# Nanobody designs against a plant cystatin domain-containing protein

The nanobody covered a mixed surface on its target, a cystatin domain-containing protein from a flowering plant (Magnoliopsida). A largely nonpolar loop between two strands lay beside a short helix bearing a tryptophan, with polar and charged side chains along one edge. All structures and outcomes here were predicted by computer, and none was measured in an experiment.

Target sequence: MAFSASFSRSFSLLVIFSFLSLRFSSALRPGGRSAIPNVKSNTEVQDLGKFCVEKYNQVHDSRLVFSEVVQGERQVVSGMKYYLLIEAKDGDVLKKFDAVVVVQAWRHSKQMLSFSPSTD

Starting nanobody: QVQLQESGGGLVQPGGSLRLSCAASGSIFSSSFVGWYRQAPGKQREPVAISITERIIYYAEPVKGRFTISRDNAQNKVYLQMNSLKPEDTAVYYCWLFDYRTGESSWGQGTQVTVSS

A model of the two together, with the target as the first chain:
């Protein structure tokens, strides 16, 4: 994934120091963040999004209703770290939330690291 | 579709060593966690050692310092070197592969390890 969205396309030597690492980004690197393909039909990812909403509700005594995970990325760490964009209803209003969750499949462990309203 | 075949189990005296091997067919090792579980009689199957990457490894507490997992991605094999074996290590040991892109698990048929004098 390129991070070039925030600045002009013409380049130069100044950007080289930070650029090179990024020029060549997420799609193929082991251990980097990469997009999850076909998120909406990926039942494991959808179940994980539902878990995040349920966990948030439990901790904050909230009543969000999970709708779907609309996109996400994942990263191999000490397990798999997921960065999910989740839609959930707050009353009658559909809202978006960013969640970060780590899964260790061999221990059946899921740990939600963060869950917050998305600015998107 | 991934088939896993364990070998290397057997009977060994306390303090001895064994090396387990697991070969995978149709391998996707570079996109998988691979490792070993064990199941003693009357107990639940439990994780022993998991190679998350070649360098990121999980060991269950009872085996730390005695067992070493390694993988050979070129040959699609994962190994468990078991040193200083104790009677409580007696179990059927299962190879496990988890394709973290699909969420699918694969299991071997198991190999018996017996530690007894």
């Amino acid at each position: 994934m390129a991070f070039s969205a925030s600045f002009s396309r013409s380049f130069s030597l100044l950007v080289i120091f930070s650029f090179l690492s990024l020029r060549f980004s997420s799609a193929l690197r082991p251990g980097g963040r990469s997009a999850i393909p076909n998120v909406k039909s990926n039942t494991e990812v959808q179940d994980l999004g539902k878990f995040c909403v349920e966990k948030y509700n439990q901790v904050h005594d909230s009543r969000l209703v999970f709708s779907e995970v609309v996109q996400g990325e994942r990263q191999v760490v000490s397990g798999m770290k997921y960065y999910l964009l989740i839609e959930a209803k707050d009353g009658d209003v559909l809202k978006k939330f960013d969640a970060v969750v780590v899964v260790q499949a061999w221990r059946h462990s899921k740990q939600m690291l963060s869950f917050s309203p998305s600015t998107d | 579709q991934v088939q896993l075949q364990e070998s290397g189990g057997g009977l060994v005296q306390p303090g001895g060593s064994l090396r387990l091997s697991c070969a995978a067919s149709g391998s996707i090792f570079s996109s998988s966690f691979v490792g070993w579980y064990r199941q003693a009689p009357g107990k639940q199957r439990e994780p022993v050692a998991i190679s998350i990457t070649e360098r990121i490894i999980y060991y269950a507490e009872p085996v730390k310092g005695r067992f070493t997992i390694s993988r050979d991605n070129a040959q699609n094999k994962v190994y468990l070197q078991m040193n200083s074996l104790k009677p409580e290590d007696t179990a059927v040991y299962y190879c496990w592969l988890f394709d973290y892109r699909t969420g699918e698990s694969s299991w071997g048929q198991g190999t018996q390890v017996t530690v007894s004098s």

At the start, target Trp106 was surrounded by binder Phe33 from CDR1, Tyr37 and Pro47 from the framework, Ile50, Ile52 and Tyr58 from CDR2, and Trp96 from CDR3. CDR2 also met the target loop at Val77 and Ser78, while CDR3 reached target Arg74. Every change below was made in the binder, on the best design so far.

## 1. Phe33Leu + Phe98Val

Binder Phe33 rested against target Gly79 and Trp106, and binder Phe98 against target Ala105. Replacing both was predicted to weaken binding, and the pair was dropped. No reliable pose emerged. Smaller aliphatic side chains may have filled the space less well than the rings, though neither change was isolated.

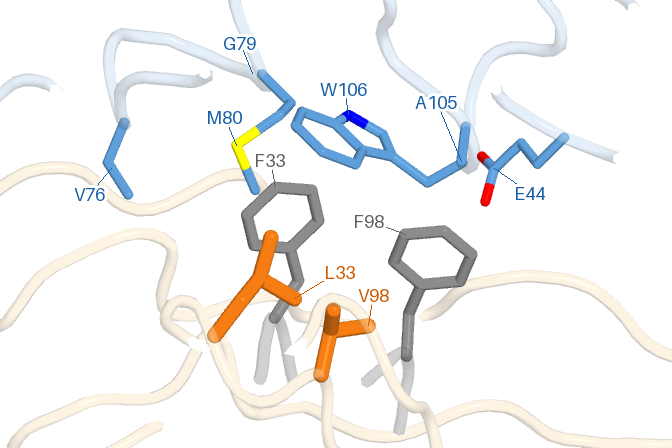
Phe33Leu + Phe98Val near target Gly79, Ala105 and Trp106, with old side chains in gray, new ones in orange and target residues in blue. Dashes in these pictures mark polar contacts in a single prediction; the text counts only contacts that most of the models share.

## 2. Phe33Leu + Ile50Leu

Both original residues touched target Trp106, and binder Phe33 also met target Gly79. The two leucines were predicted to destabilize the complex and were not kept. The binder could not be placed with confidence, but reshaping two neighbours of the tryptophan plausibly loosened the fit around it.

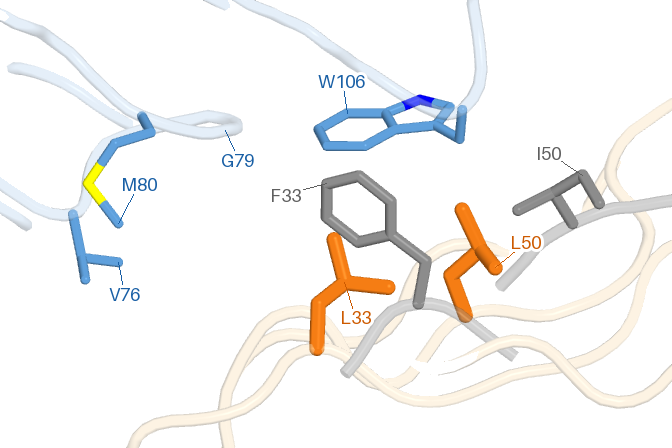
Phe33Leu + Ile50Leu beside target Val76, Gly79, Met80 and Trp106.

## 3. Thr53Ala + Arg101Asn

Binder Thr53 grazed target Val76, while binder Arg101 made a backbone hydrogen bond to target Arg74. Predicted binding was essentially unchanged, so the starting design stayed. The new pose was uncertain. Perhaps little was at stake, since one contact was marginal and the other did not require the binder's arginine side chain.

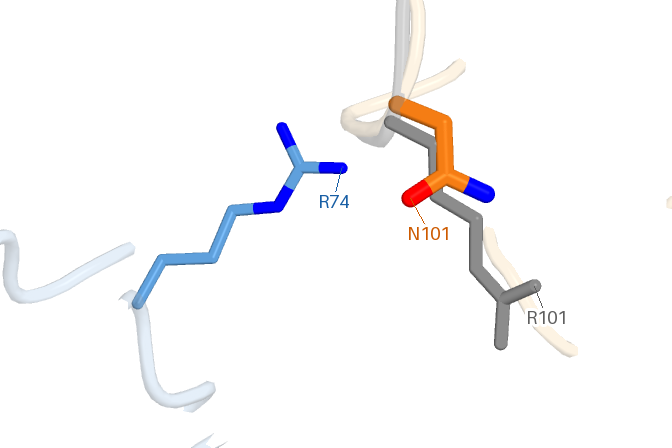
Arg101Asn laid onto the earlier pose, next to target Arg74.

## 4. Tyr58Thr + Phe98Tyr + Arg101Ile

Binder Tyr58 lay against target Trp106 and Arg107, while binder Phe98 and Arg101 met target Ala105 and Arg74, respectively. Together the changes were predicted to impair binding and were discarded. With no dependable structure, the cause remained open. Losing an aromatic ring beside the tryptophan was one possibility.

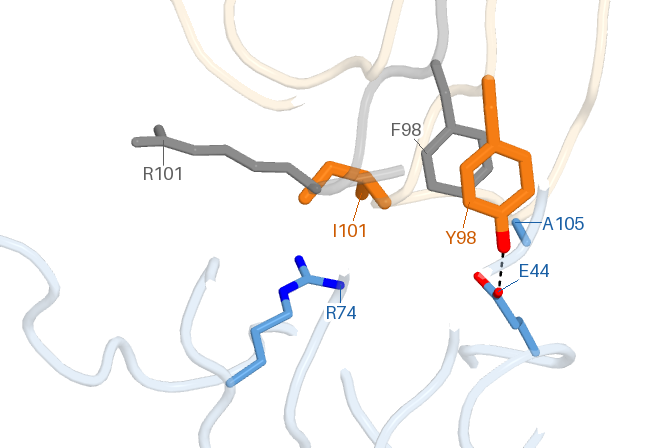
Phe98Tyr + Arg101Ile with target Glu44, Arg74 and Ala105.

## 5. Tyr100Gly

The ring of binder Tyr100 covered target Val76 and Met80. Removing the side chain was predicted to weaken binding, so tyrosine stayed. The new contacts could not be established. In this setting, glycine probably gave up nonpolar contact and made CDR3 more flexible without enough in return.

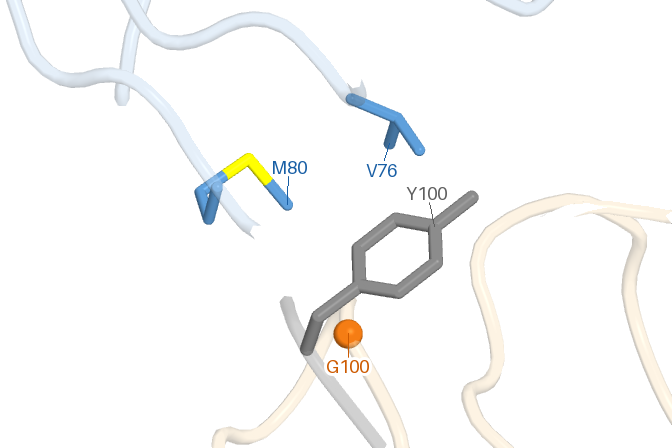
Tyr100Gly superimposed on the earlier pose, by target Val76 and Met80.

## 6. Tyr58Asn + Phe98Gly

Binder Tyr58 had contacted target Trp106 and Arg107, and binder Phe98 had contacted target Ala105. This design was set aside because its changes were predicted to destabilize the complex. It gave no trustworthy pose, but removing two rings likely left the target's short helix less well covered.

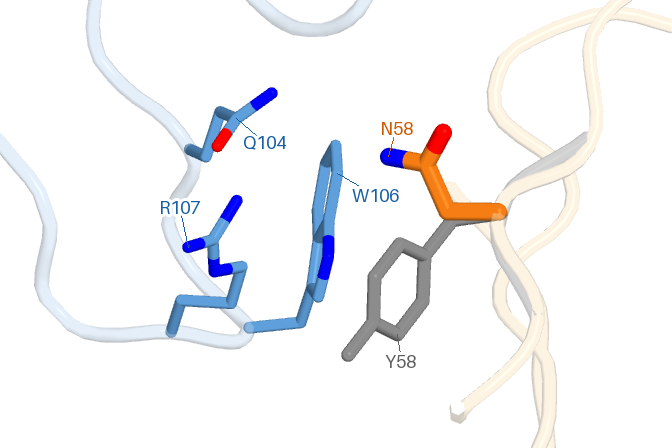
Tyr58Asn laid onto the earlier pose, near target Gln104, Trp106 and Arg107.

## 7. Tyr58Leu + Gly103Asn

Binder Tyr58 leaned on target Trp106 and Arg107, whereas binder Gly103 only brushed target Glu44. The pair was predicted to impair binding, leaving the start as the best design so far. The geometry was unresolved. Leucine may have been a poor substitute for a flat ring, or asparagine may have strained CDR3.

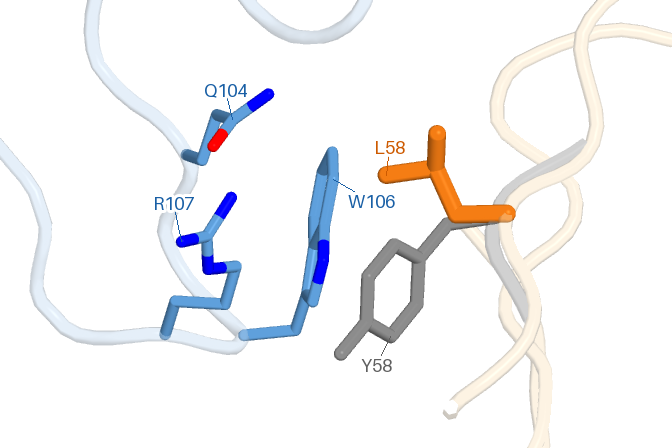
Tyr58Leu overlaid on the earlier pose, with target Gln104, Trp106 and Arg107.

## 8. Ser31Ala + Ile52Leu + Arg101Asp

Binder Ser31 had no consistent target contact, binder Ile52 touched target Ser78 and Trp106, and binder Arg101 made its backbone hydrogen bond to target Arg74. The combination was predicted to strengthen binding, and all three changes were carried forward.

Binder Asp101 formed a salt bridge with target Arg74 and a backbone hydrogen bond to target Asn42. Binder Leu52 met target Val76, Gly79 and Trp106, while binder Ala31 remained unengaged. Nearby contacts rearranged, with binder Thr53 and Ile56 settling against target Val76 as binder Tyr100 left it. Replacing a positive charge with a negative one beside an arginine was a likely benefit, although the repacking could also have contributed.

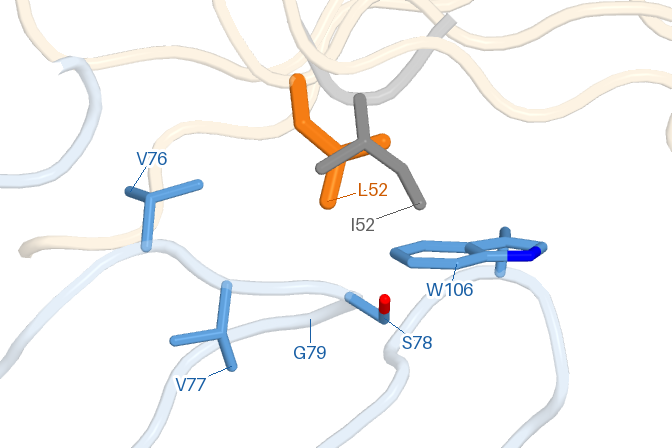
Ile52Leu among target Val76, Ser78, Gly79 and Trp106.

## 9. Phe33Leu + Arg55Tyr + Tyr100Thr

Binder Phe33 now touched target Val76, Met80 and Trp106. Binder Arg55 met target Pro30, and binder Tyr100 met target Arg74 and Met80. The three changes were predicted to weaken binding greatly and were rejected. No convincing pose was found. Shrinking two side chains around the methionine may have been costly, but a role for Arg55Tyr could not be excluded.

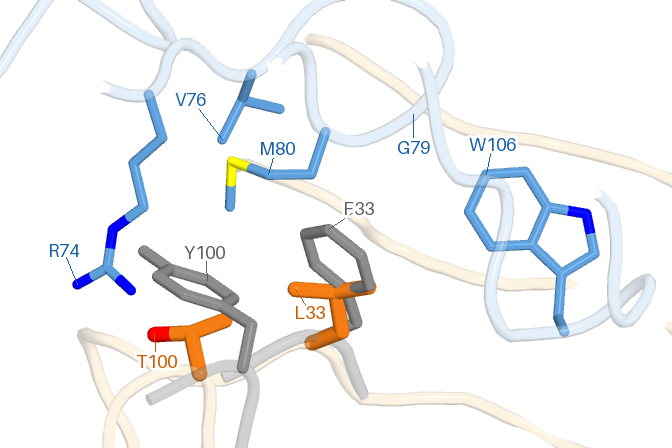
Tyr100Thr + Phe33Leu laid onto the earlier pose, around target Arg74, Val76, Met80 and Trp106.

## 10. Ile57Leu

Binder Ile57, in CDR2, made no lasting contact with the target. Exchanging it for its isomer was predicted to improve binding by a large margin, giving a new best design so far.

The pose shifted, and binder Leu57 reached target Trp106. Binder Arg55 lay against target Val76 and hydrogen-bonded to its backbone, while binder Leu52 traded target Gly79 and Trp106 for Met80. Moving the side-chain branch one carbon outward apparently let CDR2 sit more favorably across the loop and the tryptophan.

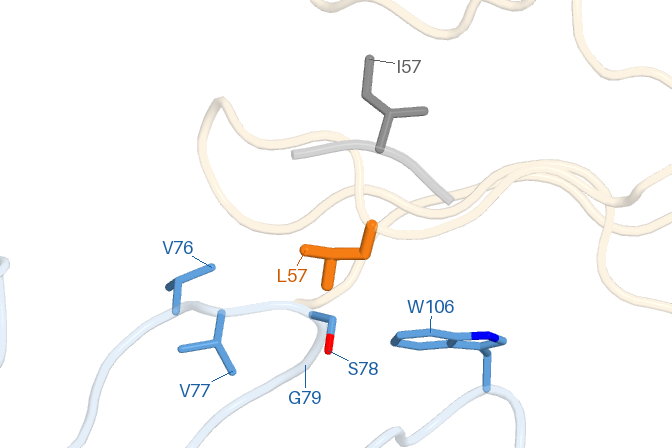
Ile57Leu near target Trp106 and the stretch from Val76 to Gly79.

## 11. Phe98Val + Thr102Asn

Binder Phe98 sat on target Ala105, and binder Thr102 skimmed target Thr43 and Glu44. Changing both was predicted to destabilize the complex severely, so design 10 stayed. The resulting pose was too uncertain to interpret. Valine may have been too short to replace the ring, although here, as in design 1, it came with another change.

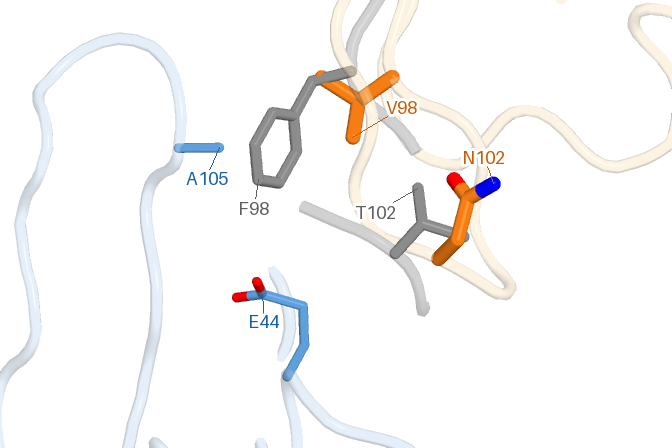
Thr102Asn + Phe98Val superimposed on the earlier pose, beside target Glu44 and Ala105.

## 12. Tyr58Arg

Binder Tyr58 was in contact with target Trp106. Arginine in its place was predicted to impair binding sharply and was not retained.

The arginine still touched the tryptophan, but the pose moved. Binder Arg55 lost both its hydrogen bond and its packing with target Val76, and binder Leu52 slid from target Met80 to Ser78. Binder Phe33 picked up target Val76 and Met80, evidently without compensating. This single change suggested that the tyrosine ring helped position CDR2 as a whole.

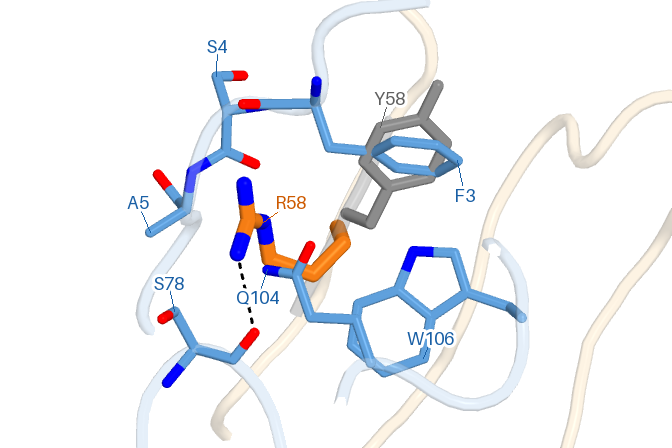
Tyr58Arg with the old binder laid onto the new pose, near target Ser78, Gln104 and Trp106.

## 13. Asp101Asn + Gly103Phe

Binder Asp101 hydrogen-bonded to target Asn42 and formed the salt bridge with target Arg74, while binder Gly103 lightly touched target Glu44. The pair was predicted to weaken binding substantially, and design 10 again stayed.

Binder Asn101 made hydrogen bonds to both partners but could not form a salt bridge. Binder Phe103 lay against target Glu44 and Tyr82. The lost charge pairing may have outweighed this added contact, or the bulky ring may itself have been unfavorable beside a glutamate.

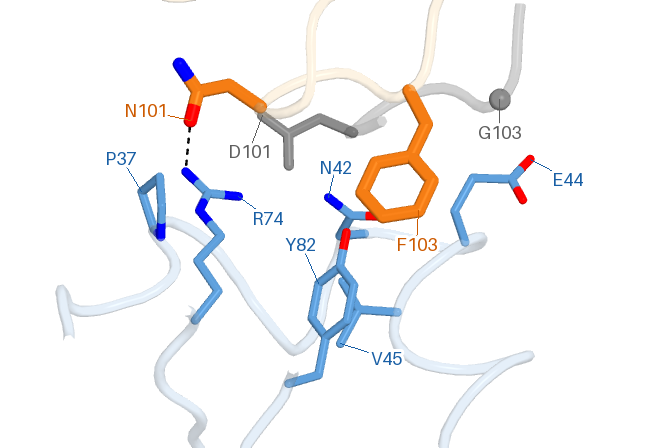
Asp101Asn + Gly103Phe among target Asn42, Glu44, Arg74 and Tyr82.

## 14. Tyr100Leu + Glu104Arg

Binder Tyr100 rested on target Arg74 and Met80, and binder Glu104 had no regular partner on the target. These changes were predicted to stabilize the complex, and both were adopted.

Binder Leu100 retained only target Met80, and binder Arg104 found no stable contact. Binder Phe33 gained target Gly79, while binder Tyr37 lost its hydrogen bond to the backbone of target Trp106. The contacts did not explain the gain.

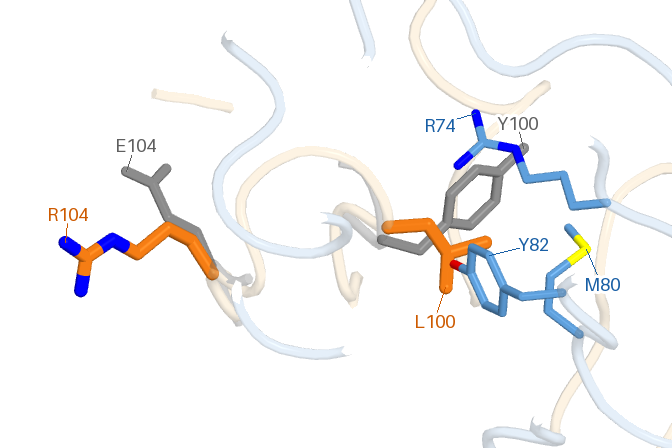
Tyr100Leu + Glu104Arg with target Arg74, Met80 and Tyr82.

## 15. Ile28Val + Leu100Gly

Binder Ile28 made no persistent target contact, and binder Leu100 touched target Met80. Trimming both was predicted to improve binding, and this became the best design so far.

Binder Val28 stayed unengaged, and binder Gly100 only grazed target Asn42, Glu44, Arg74 and Tyr82. Next to it, binder Asp101 gained a hydrogen bond between its own backbone and that of target Thr43. Glycine may have let CDR3 settle closer once the aspartate anchored it, an anchor absent when glycine fared poorly in design 5. Its effect was not separated from that of Ile28Val.

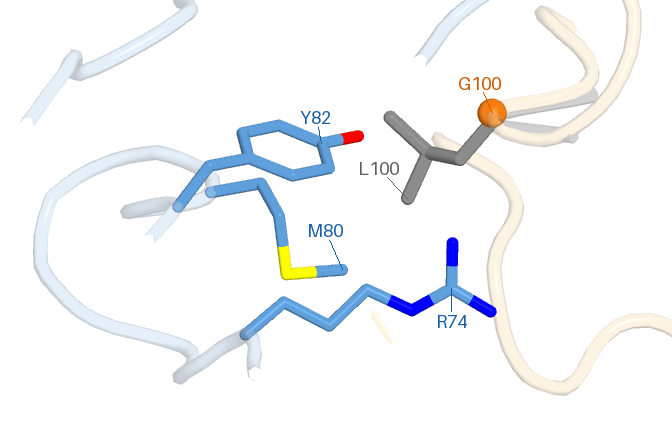
Leu100Gly near target Arg74, Met80 and Tyr82.

## 16. Phe98Tyr

Binder Phe98 still lay against target Ala105. Adding a hydroxyl to the ring was predicted to strengthen binding, and the change was kept.

Binder Tyr98 preserved that contact and also touched and hydrogen-bonded to target Glu44, while binder Phe33 gained target Val103. Tyrosine probably suited a site where nonpolar surface bordered an acidic group. In design 4, the accompanying changes or the different CDR3 setting may have masked that benefit.

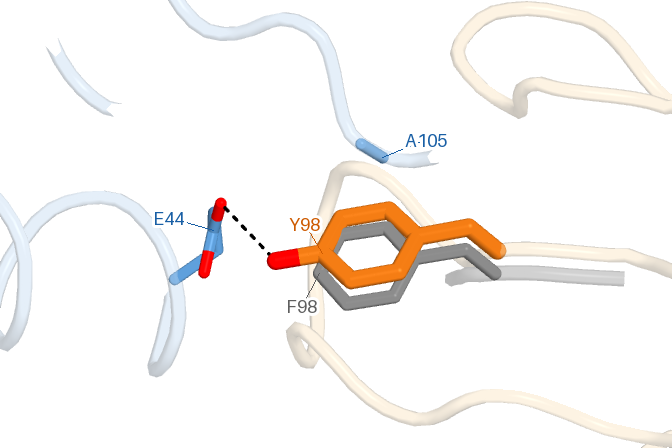
Phe98Tyr beside target Glu44 and Ala105.

## The final design and what the predictions favor

Design 16 was the best overall and was predicted to bind far more strongly than the start. It carried Ile28Val + Ser31Ala + Ile52Leu + Ile57Leu + Phe98Tyr + Tyr100Gly + Arg101Asp + Glu104Arg, and its interface was modelled with confidence.

Final nanobody: QVQLQESGGGLVQPGGSLRLSCAASGSVFSASFVGWYRQAPGKQREPVAISLTERILYYAEPVKGRFTISRDNAQNKVYLQMNSLKPEDTAVYYCWLYDGDTGRSSWGQGTQVTVSS

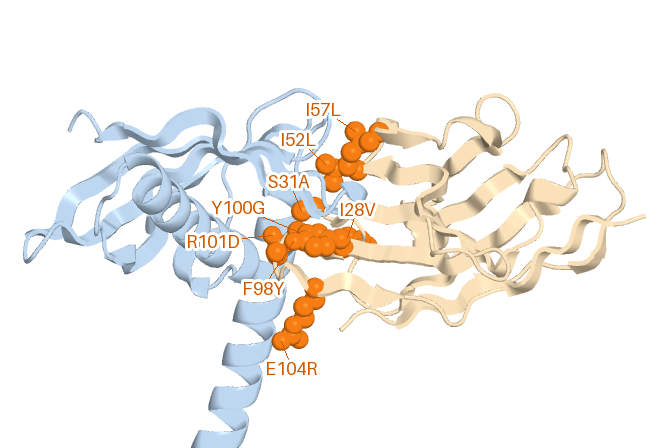
The whole final complex, with the target in pale blue, the binder in pale orange and side chains that differ from the start as orange spheres.

The predictions favored an aromatic and aliphatic enclosure for target Trp106, built from binder Phe33, Tyr37, Pro47, Ile50, Leu57, Tyr58 and Trp96. In the final model, binder Tyr37 again hydrogen-bonded to the tryptophan's backbone. Along the neighbouring loop, they favored leucines at binder positions 52 and 57, with binder Arg55 bonding to the backbone of target Val76.

At the polar edge, they favored an acidic residue at binder position 101, paired with target Arg74 and hydrogen-bonded along target Asn42 to Glu44, and a tyrosine at binder position 98 spanning target Glu44 and Ala105. Glycine at binder position 100 was favored only in a later design that already had that acidic anchor.

The clearest change to avoid was replacing binder Tyr58. Designs that removed the ring at binder position 33 or 98, or neutralized binder Asp101, were also predicted to bind more weakly, although those changes always came with others.